Side-chain replacements in a nanobody against a tetratricopeptide repeat protein

The target was a tetratricopeptide repeat protein: MKTDPNNDIVKLCAQGMNLEGEGKNEEALKLFQQAWNLATNAKEKFIAAHYVARQQKNVSDKLKWDETALNLALEINEDDIKGTYPSLYLNIGKCYEDLNDLDKAKKHYQLALSYTGFLSNDGYGEMIKSGIENGINRVTE

The starting nanobody, numbered sequentially rather than by an antibody scheme, was: QLQLVESGGGLVQAGGSMRLSCAASRNIRGYESGWHRQAPGKQRELVAKIYDGRANYADSVKGRFTISRDNTKNTVYLQMNSLKVEDTAVYYCAARTPMLGLEYWGQGTQVTVSS

The two are predicted to dock like this:
Amino acid sequence: MKTDPNNDIVKLCAQGMNLEGEGKNEEALKLFQQAWNLATNAKEKFIAAHYVARQQKNVSDKLKWDETALNLALEINEDDIKGTYPSLYLNIGKCYEDLNDLDKAKKHYQLALSYTGFLSNDGYGEMIKSGIENGINRVTE
Amino acid sequence: QLQLVESGGGLVQAGGSMRLSCAASRNIRGYESGWHRQAPGKQRELVAKIYDGRANYADSVKGRFTISRDNTKNTVYLQMNSLKVEDTAVYYCAARTPMLGLEYWGQGTQVTVSS
């Protein structure tokens, strides 16, 4: 996905990622929530929602934010946004698995798999594909 | 702003080994880190990249080069073994934020492999 590095939402989320790397998760969430509060369009809201979801402590709240991020991504009419679909469905699938709804978990992992063709051929793309395959294996049987 | 500084380049004989380092000015967790190279008269090409412990390599370096990352030192390494003359290039460190699409580059370090 292409972004503007000078966009305030992108900057806040990049700062929050740095704080996550330092183990300062509560401070990171404050920046991600600030990004959500400042976002003015679907792409900015999508980015912010995705990062807020990463810092949620309970699974039900995480699921709500991950579903918000997915719904916003589906509204964006840009070809490069589809590269985000596998991770979005993977995250929702993991939430349903953690809530012990294995039928919905399997459905979302299968949706994630159906979009893996949009992943870039890099270490991030391989991580996402591996996560999807592992998720399917855990909930199948 | 993330800054990347490469070091460890220089002259080495064919068959030798060399380790490149890329120091980042801040935490690089959550970044995809990579090494690219540009030989004289050629386009810049990917050598290796690493994200969340998963590494990918160009076919020309598989089995000879290893990328690694030490998050406590904010440093990315490229261990280069069994060096060949065709490995001669300027090596660039890069870091990307996958979901944000941000990309940062170092200024490069020269690696020269003599026969």

All structures and binding changes described here were computational predictions, not laboratory observations.

The first candidate, bearing Y31S+M99Q, was predicted to stick to the target less well than the starting design, which remained the parent. The replacements put polar side chains in place of an aromatic ring in CDR1 and a hydrophobic methionine in CDR3. Neither design could be placed reliably on the target, so contacts could not explain the decline.

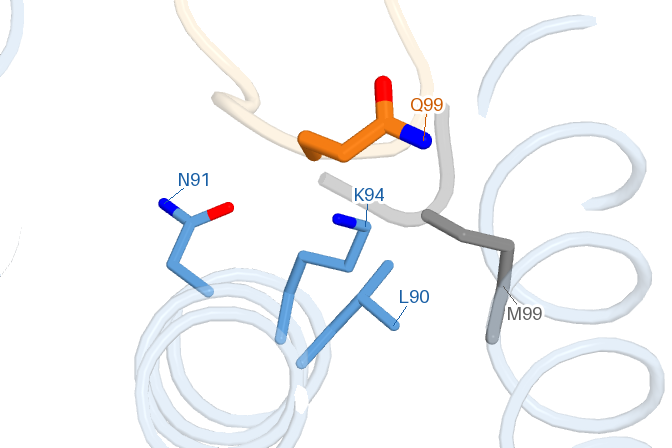
M99Q near target L90, N91 and K94, with the old binder laid onto the new pose and, as in all close-ups, the old side chain gray, the new one orange and target residues blue. Each close-up shows one of several predicted models, with close polar atoms joined by dashes; some don't hold up in repeat predictions, and the text doesn't count them.

In the T97H candidate, the modelled association with the target was weaker than in the parent. A small CDR3 threonine became a bulkier histidine, but the binding geometry stayed uncertain, leaving the cause unknown. T97 was kept.

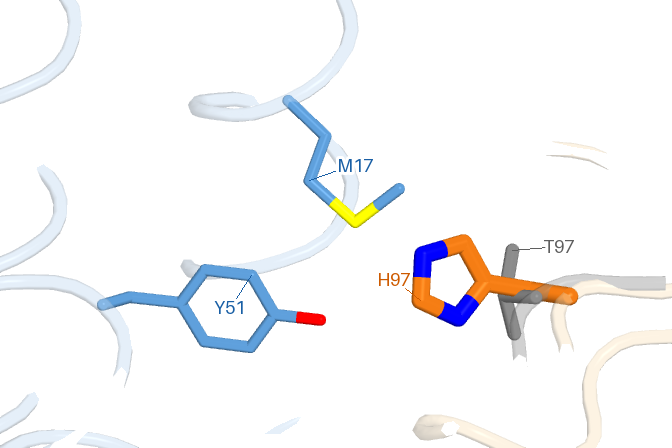
T97H beside target M17 and Y51.

For Y51N, in the binder's CDR2, the prediction was weakened binding. Asparagine offers far less surface for packing than tyrosine, though without a dependable pose no particular contact could be blamed. The parent was unchanged.

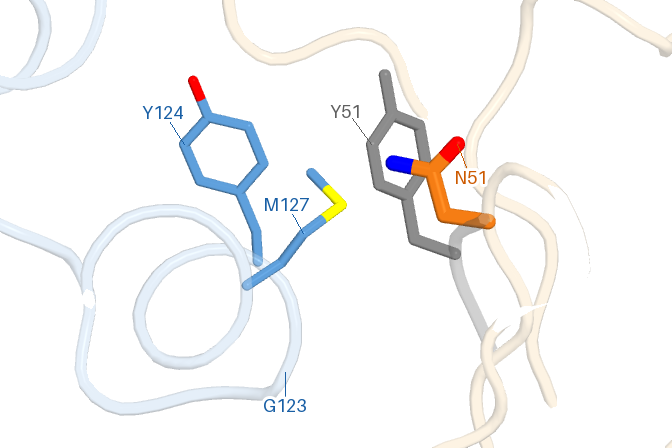
Binder replacement Y51N with target G123, Y124 and M127.

The next replacement was E32V in CDR1, and the computed outcome was a large improvement. The nanobody now adopted a credible pose, with V32 resting against target D122. A glutamate there would have brought two negative charges together, so a small nonpolar side chain plausibly removed a repulsion while supplying a packing surface. This candidate became the parent.

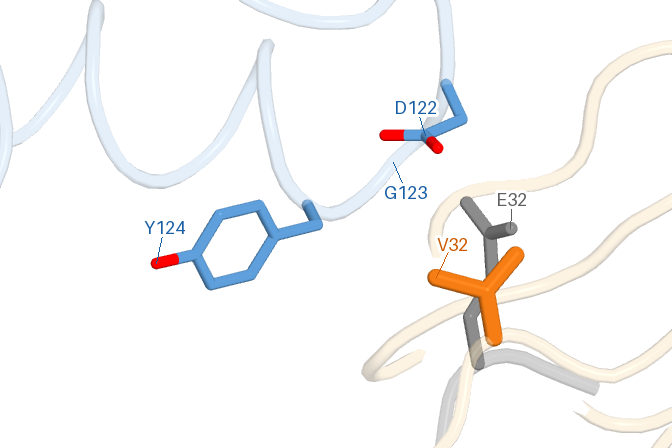
E32V with target D122, G123 and Y124.

According to the model, R54Y+P98V likely diminished binding. In CDR2, tyrosine lay against target G123, E126 and M127, as arginine had, and in CDR3, valine took over proline's contact with target Y124. Binder D52 and M99 even gained packing. Losing arginine's charge or proline's rigidity may have mattered, but the contacts did not settle it, and neither replacement was kept.

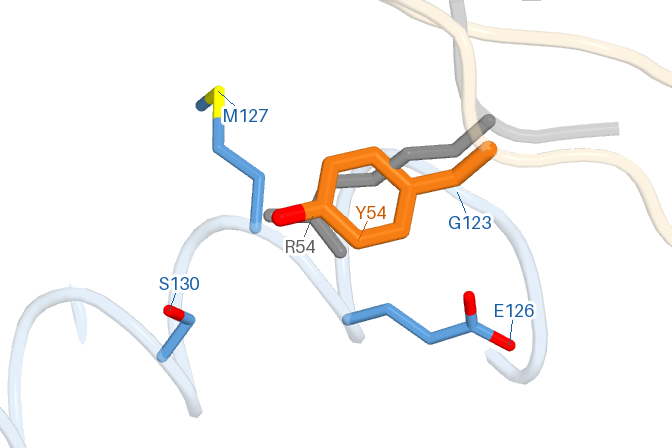
R54Y with target G123, E126, M127 and S130.

The predicted effect of K49I+D52M, both in CDR2, was a large reduction in binding. K49 had hydrogen-bonded to the backbone of target N121 and leaned on D122, whereas isoleucine met G123, Y124 and M127. Binder position 52 merely grazed the target, at M127 before and R54 after. Binder V32 also moved off target D122. Removing a positive hydrogen-bond donor beside that acid was a plausible cause, although the replacements were not tested separately. Both were dropped.

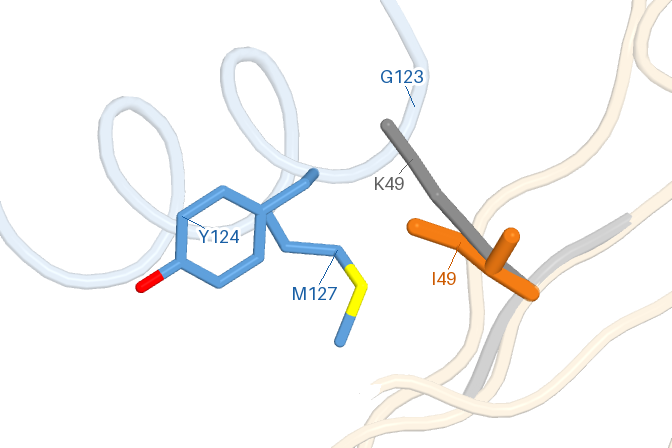
K49I with target G123, Y124 and M127, the old binder laid onto the new pose.

The binder bearing V32N was expected to hold the target far less well than the parent. Asparagine exchanged valine's packing against target D122 for a hydrogen bond to it, while binder K49 lost its bond to the target N121 backbone. A new hydrogen bond need not be a net gain: here it may not have repaid the cost of shedding water and disturbing a neighbour. V32 stayed.

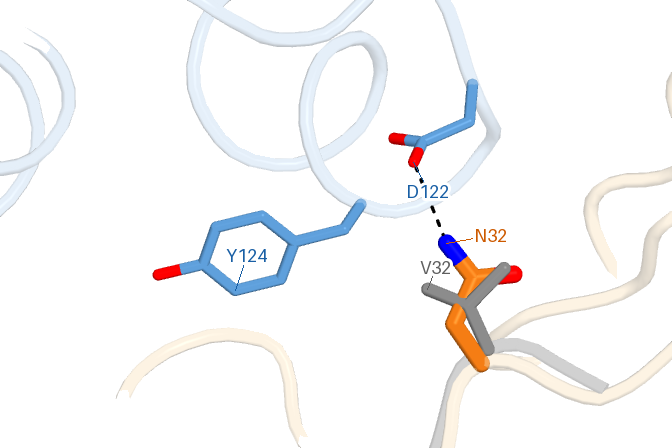
V32N with target D122 and Y124.

In the I28L+R54Y candidate, computed binding was weaker than in the parent. Neither isoleucine nor leucine at CDR1 position 28 touched the target consistently, and Y54 met the same three target residues as arginine. Suspicion fell on the charge lost near target E126, though an effect of L28 on loop shape remained possible. The pair was discarded.

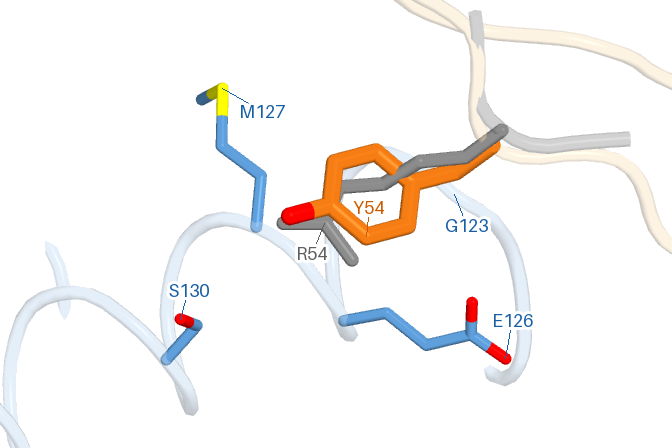
R54Y beside target G123, E126, M127 and S130.

For G30N, the prediction was improved binding. This CDR1 glycine had only brushed target M17, a helix residue, whereas asparagine packed against it and hydrogen-bonded to its backbone. Binder M99 gained target M1, F46 and I47 while leaving T84, and binder N27 lost a bond to the target N18 backbone. The gains apparently outweighed the losses, and G30N joined E32V in the parent.

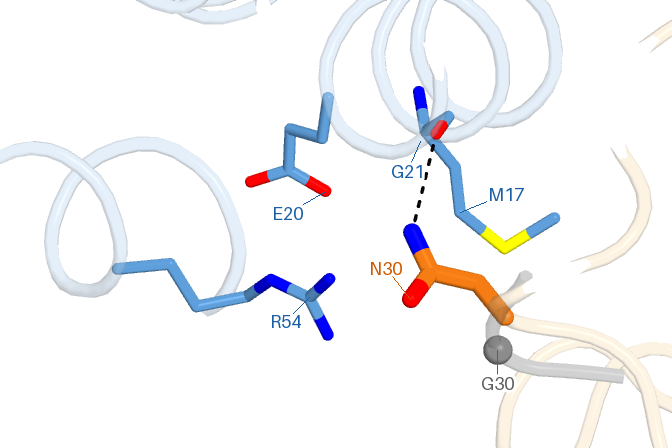
G30N with target M17, E20, G21 and R54.

Y31F was then made in CDR1, and the modelled outcome was a decline. The ring still lay against target M17, but without its hydroxyl it could not hydrogen-bond to target N18. Binder N30 also lost its bond to the M17 backbone, and binder M99 traded target I47 for T84. The cost could therefore have come from these indirect changes. Y31 was retained.

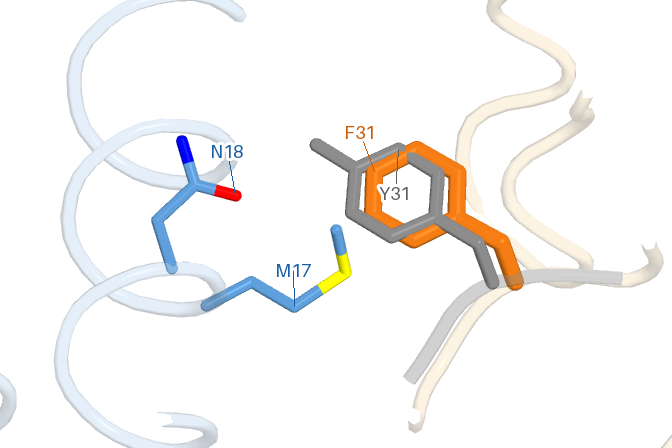
Y31F with target M17 and N18.

From what the model indicated, N30Y+M99L likely diminished binding greatly. Y30 left target M17 for target E20 and R54. In CDR3, L99 kept target M1, F46 and H50 but missed I47 and Y51. The whole pose shifted, gaining contacts at target G21 and G123 but losing hydrogen bonds to N18 and N121 and packing at D122. Either replacement could have driven the shift, and neither was carried forward.

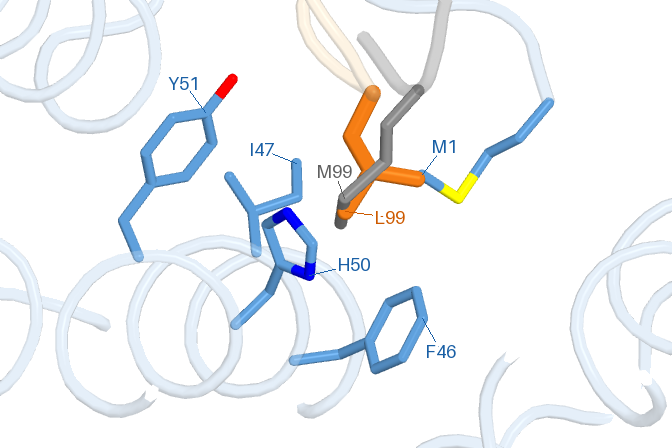
M99L with target M1, F46, I47, H50 and Y51.

The effect of R54S, judged against the parent, was a reduction in predicted binding. Serine formed a hydrogen bond to target E126 but gave up arginine's packing across G123, E126 and M127. One short polar contact seemed a poor substitute for a long, positive side chain lying along this helix, and the binder kept R54.

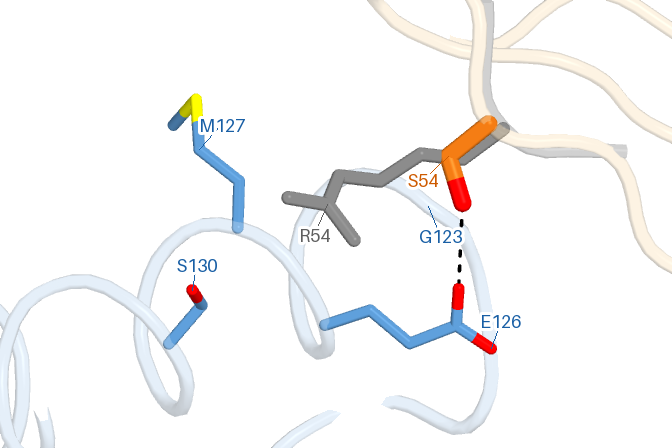
R54S with target G123, E126, M127 and S130.

The binder bearing R29I+M99F was predicted to stick better than the parent. In CDR1, isoleucine settled against target G21, which arginine had scarcely reached. In CDR3, phenylalanine kept methionine's contacts with target M1, F46, I47, H50 and Y51 and added T84. An aromatic ring plausibly suited this largely hydrophobic, ring-rich pocket, but the credit could not be divided. Both replacements entered the parent.

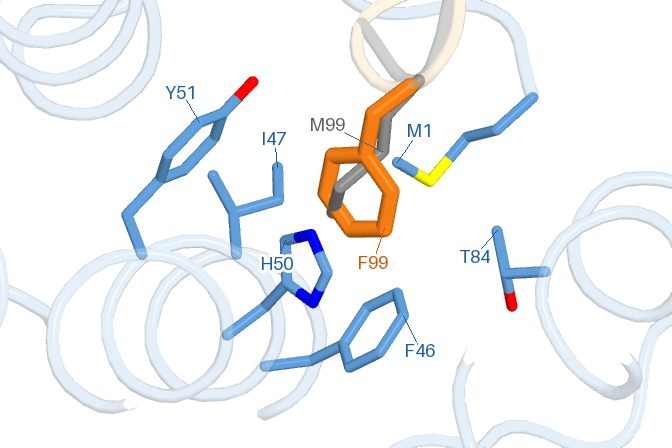
M99F with target M1, F46, I47, H50, Y51 and T84.

In the Y31E candidate, modelled binding was about as strong as in the parent. Glutamate made no lasting contact, giving up tyrosine's packing against target M17 and its bond to N18, and binder L100 lost target I47. However, binder N27 gained a bond to the N18 backbone, perhaps in compensation, and N30 kept the bond it had lost with Y31F. Tyrosine thus appeared dispensable in this parent, but with nothing gained it stayed.

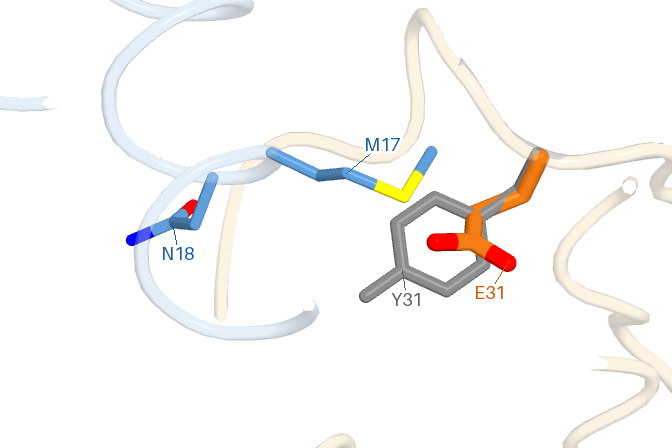
Y31E with target M17 and N18.

For F99Q+L100Q, the prediction was greatly weakened binding. In the parent, F99 had occupied its pocket, while L100 had nestled against target C13, A14, I47 and Y51 and hydrogen-bonded through its backbone to target T3. With two glutamines, no reliable pose remained. This suggested that the two CDR3 residues together formed a hydrophobic anchor that polar amides could not supply. The parent stood.

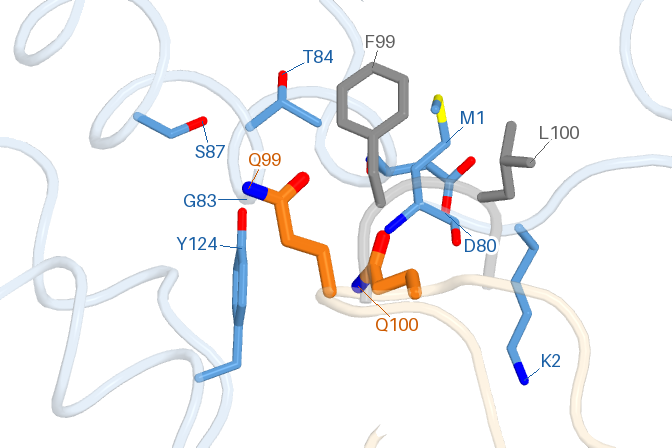
F99Q+L100Q with target M1, K2, D80, G83, T84, S87 and Y124, the candidate laid onto the earlier design's pose.

R54Y was next made alone, and the computed outcome was a decline. Tyrosine still touched target G123 and E126 but not M127, and binder N56 lost its hydrogen bonds to E126 and the G123 backbone. This isolated a replacement previously seen only in pairs, and suggested that arginine both complemented the acid and helped position N56. Tyrosine was not adopted.

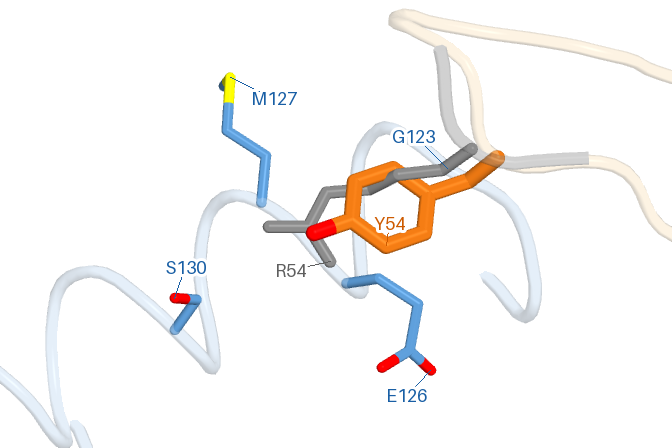
R54Y near target G123, E126, M127 and S130.

By the model's account, R26K likely had little or no effect on binding. This CDR1 arginine had rested against target N18, which lysine only skimmed. Either the contact contributed little or the conserved positive charge was enough. The parent kept R26.

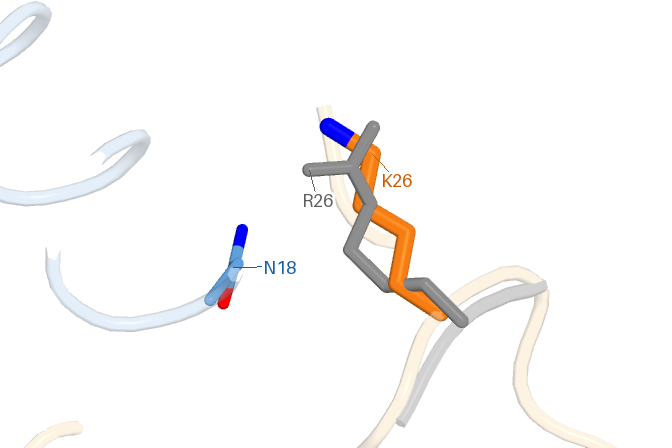
R26K with target N18.

The predicted effect of R54L was a reduction in binding. Leucine retained only the contact with target G123, losing E126 and M127. Hydrophobicity alone apparently could not replace arginine's reach and charge, in keeping with the serine and tyrosine results, so the parent was unchanged.

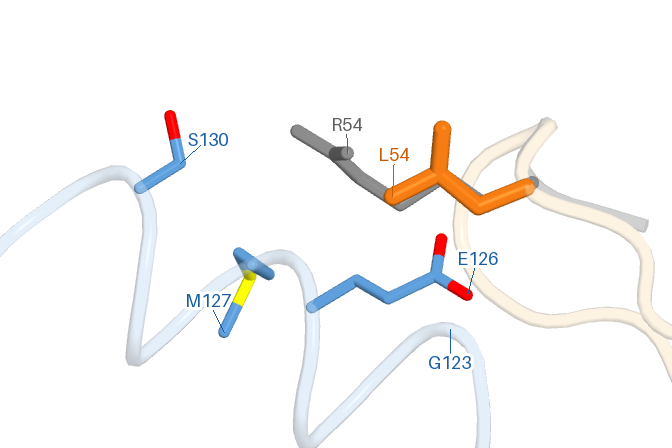
R54L with target G123, E126, M127 and S130.

The best design carried R29I+G30N+E32V+M99F, had a confidently modelled interface, and was predicted to bind far better than the start: QLQLVESGGGLVQAGGSMRLSCAASRNIINYVSGWHRQAPGKQRELVAKIYDGRANYADSVKGRFTISRDNTKNTVYLQMNSLKVEDTAVYYCAARTPFLGLEYWGQGTQVTVSS

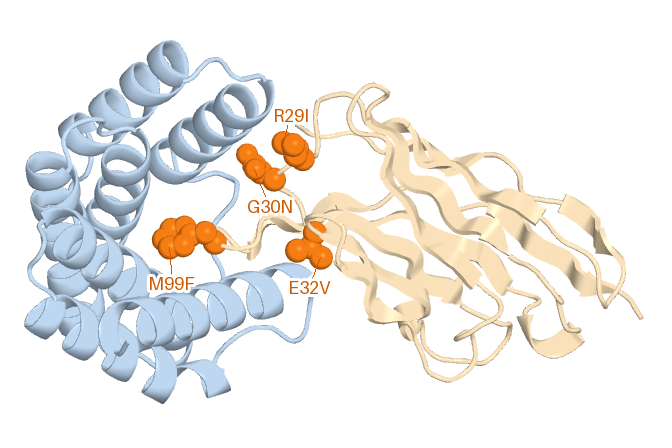
The whole final complex, with the target pale blue, the binder pale orange and side chains that differ from the start as orange spheres.

Overall, the predictions favored a hydrophobic CDR3 anchor, with binder F99 in the pocket around target F46, H50 and Y51, and binder L100 against target C13, A14 and I47. At the acidic stretch from target D122 to E126, they favored a small nonpolar V32 accompanied by positive side chains: K49 bonding to the target N121 backbone, R96 forming a salt bridge with D122, and R54 lying across E126. Binder Y51 and N56 added packing and hydrogen bonds there. Along the target helix bearing M17 and G21, they favored a compact hydrogen-bonding asparagine at binder position 30 and, tested only together with F99, isoleucine at 29.

The predictions tolerated R26K and Y31E, though not Y31F. They disfavored glutamate or asparagine at binder position 32, asparagine at 51, histidine at 97, and every replacement tried for R54. Among paired replacements, they weighed most heavily against K49I+D52M, N30Y+M99L and making both 99 and 100 polar.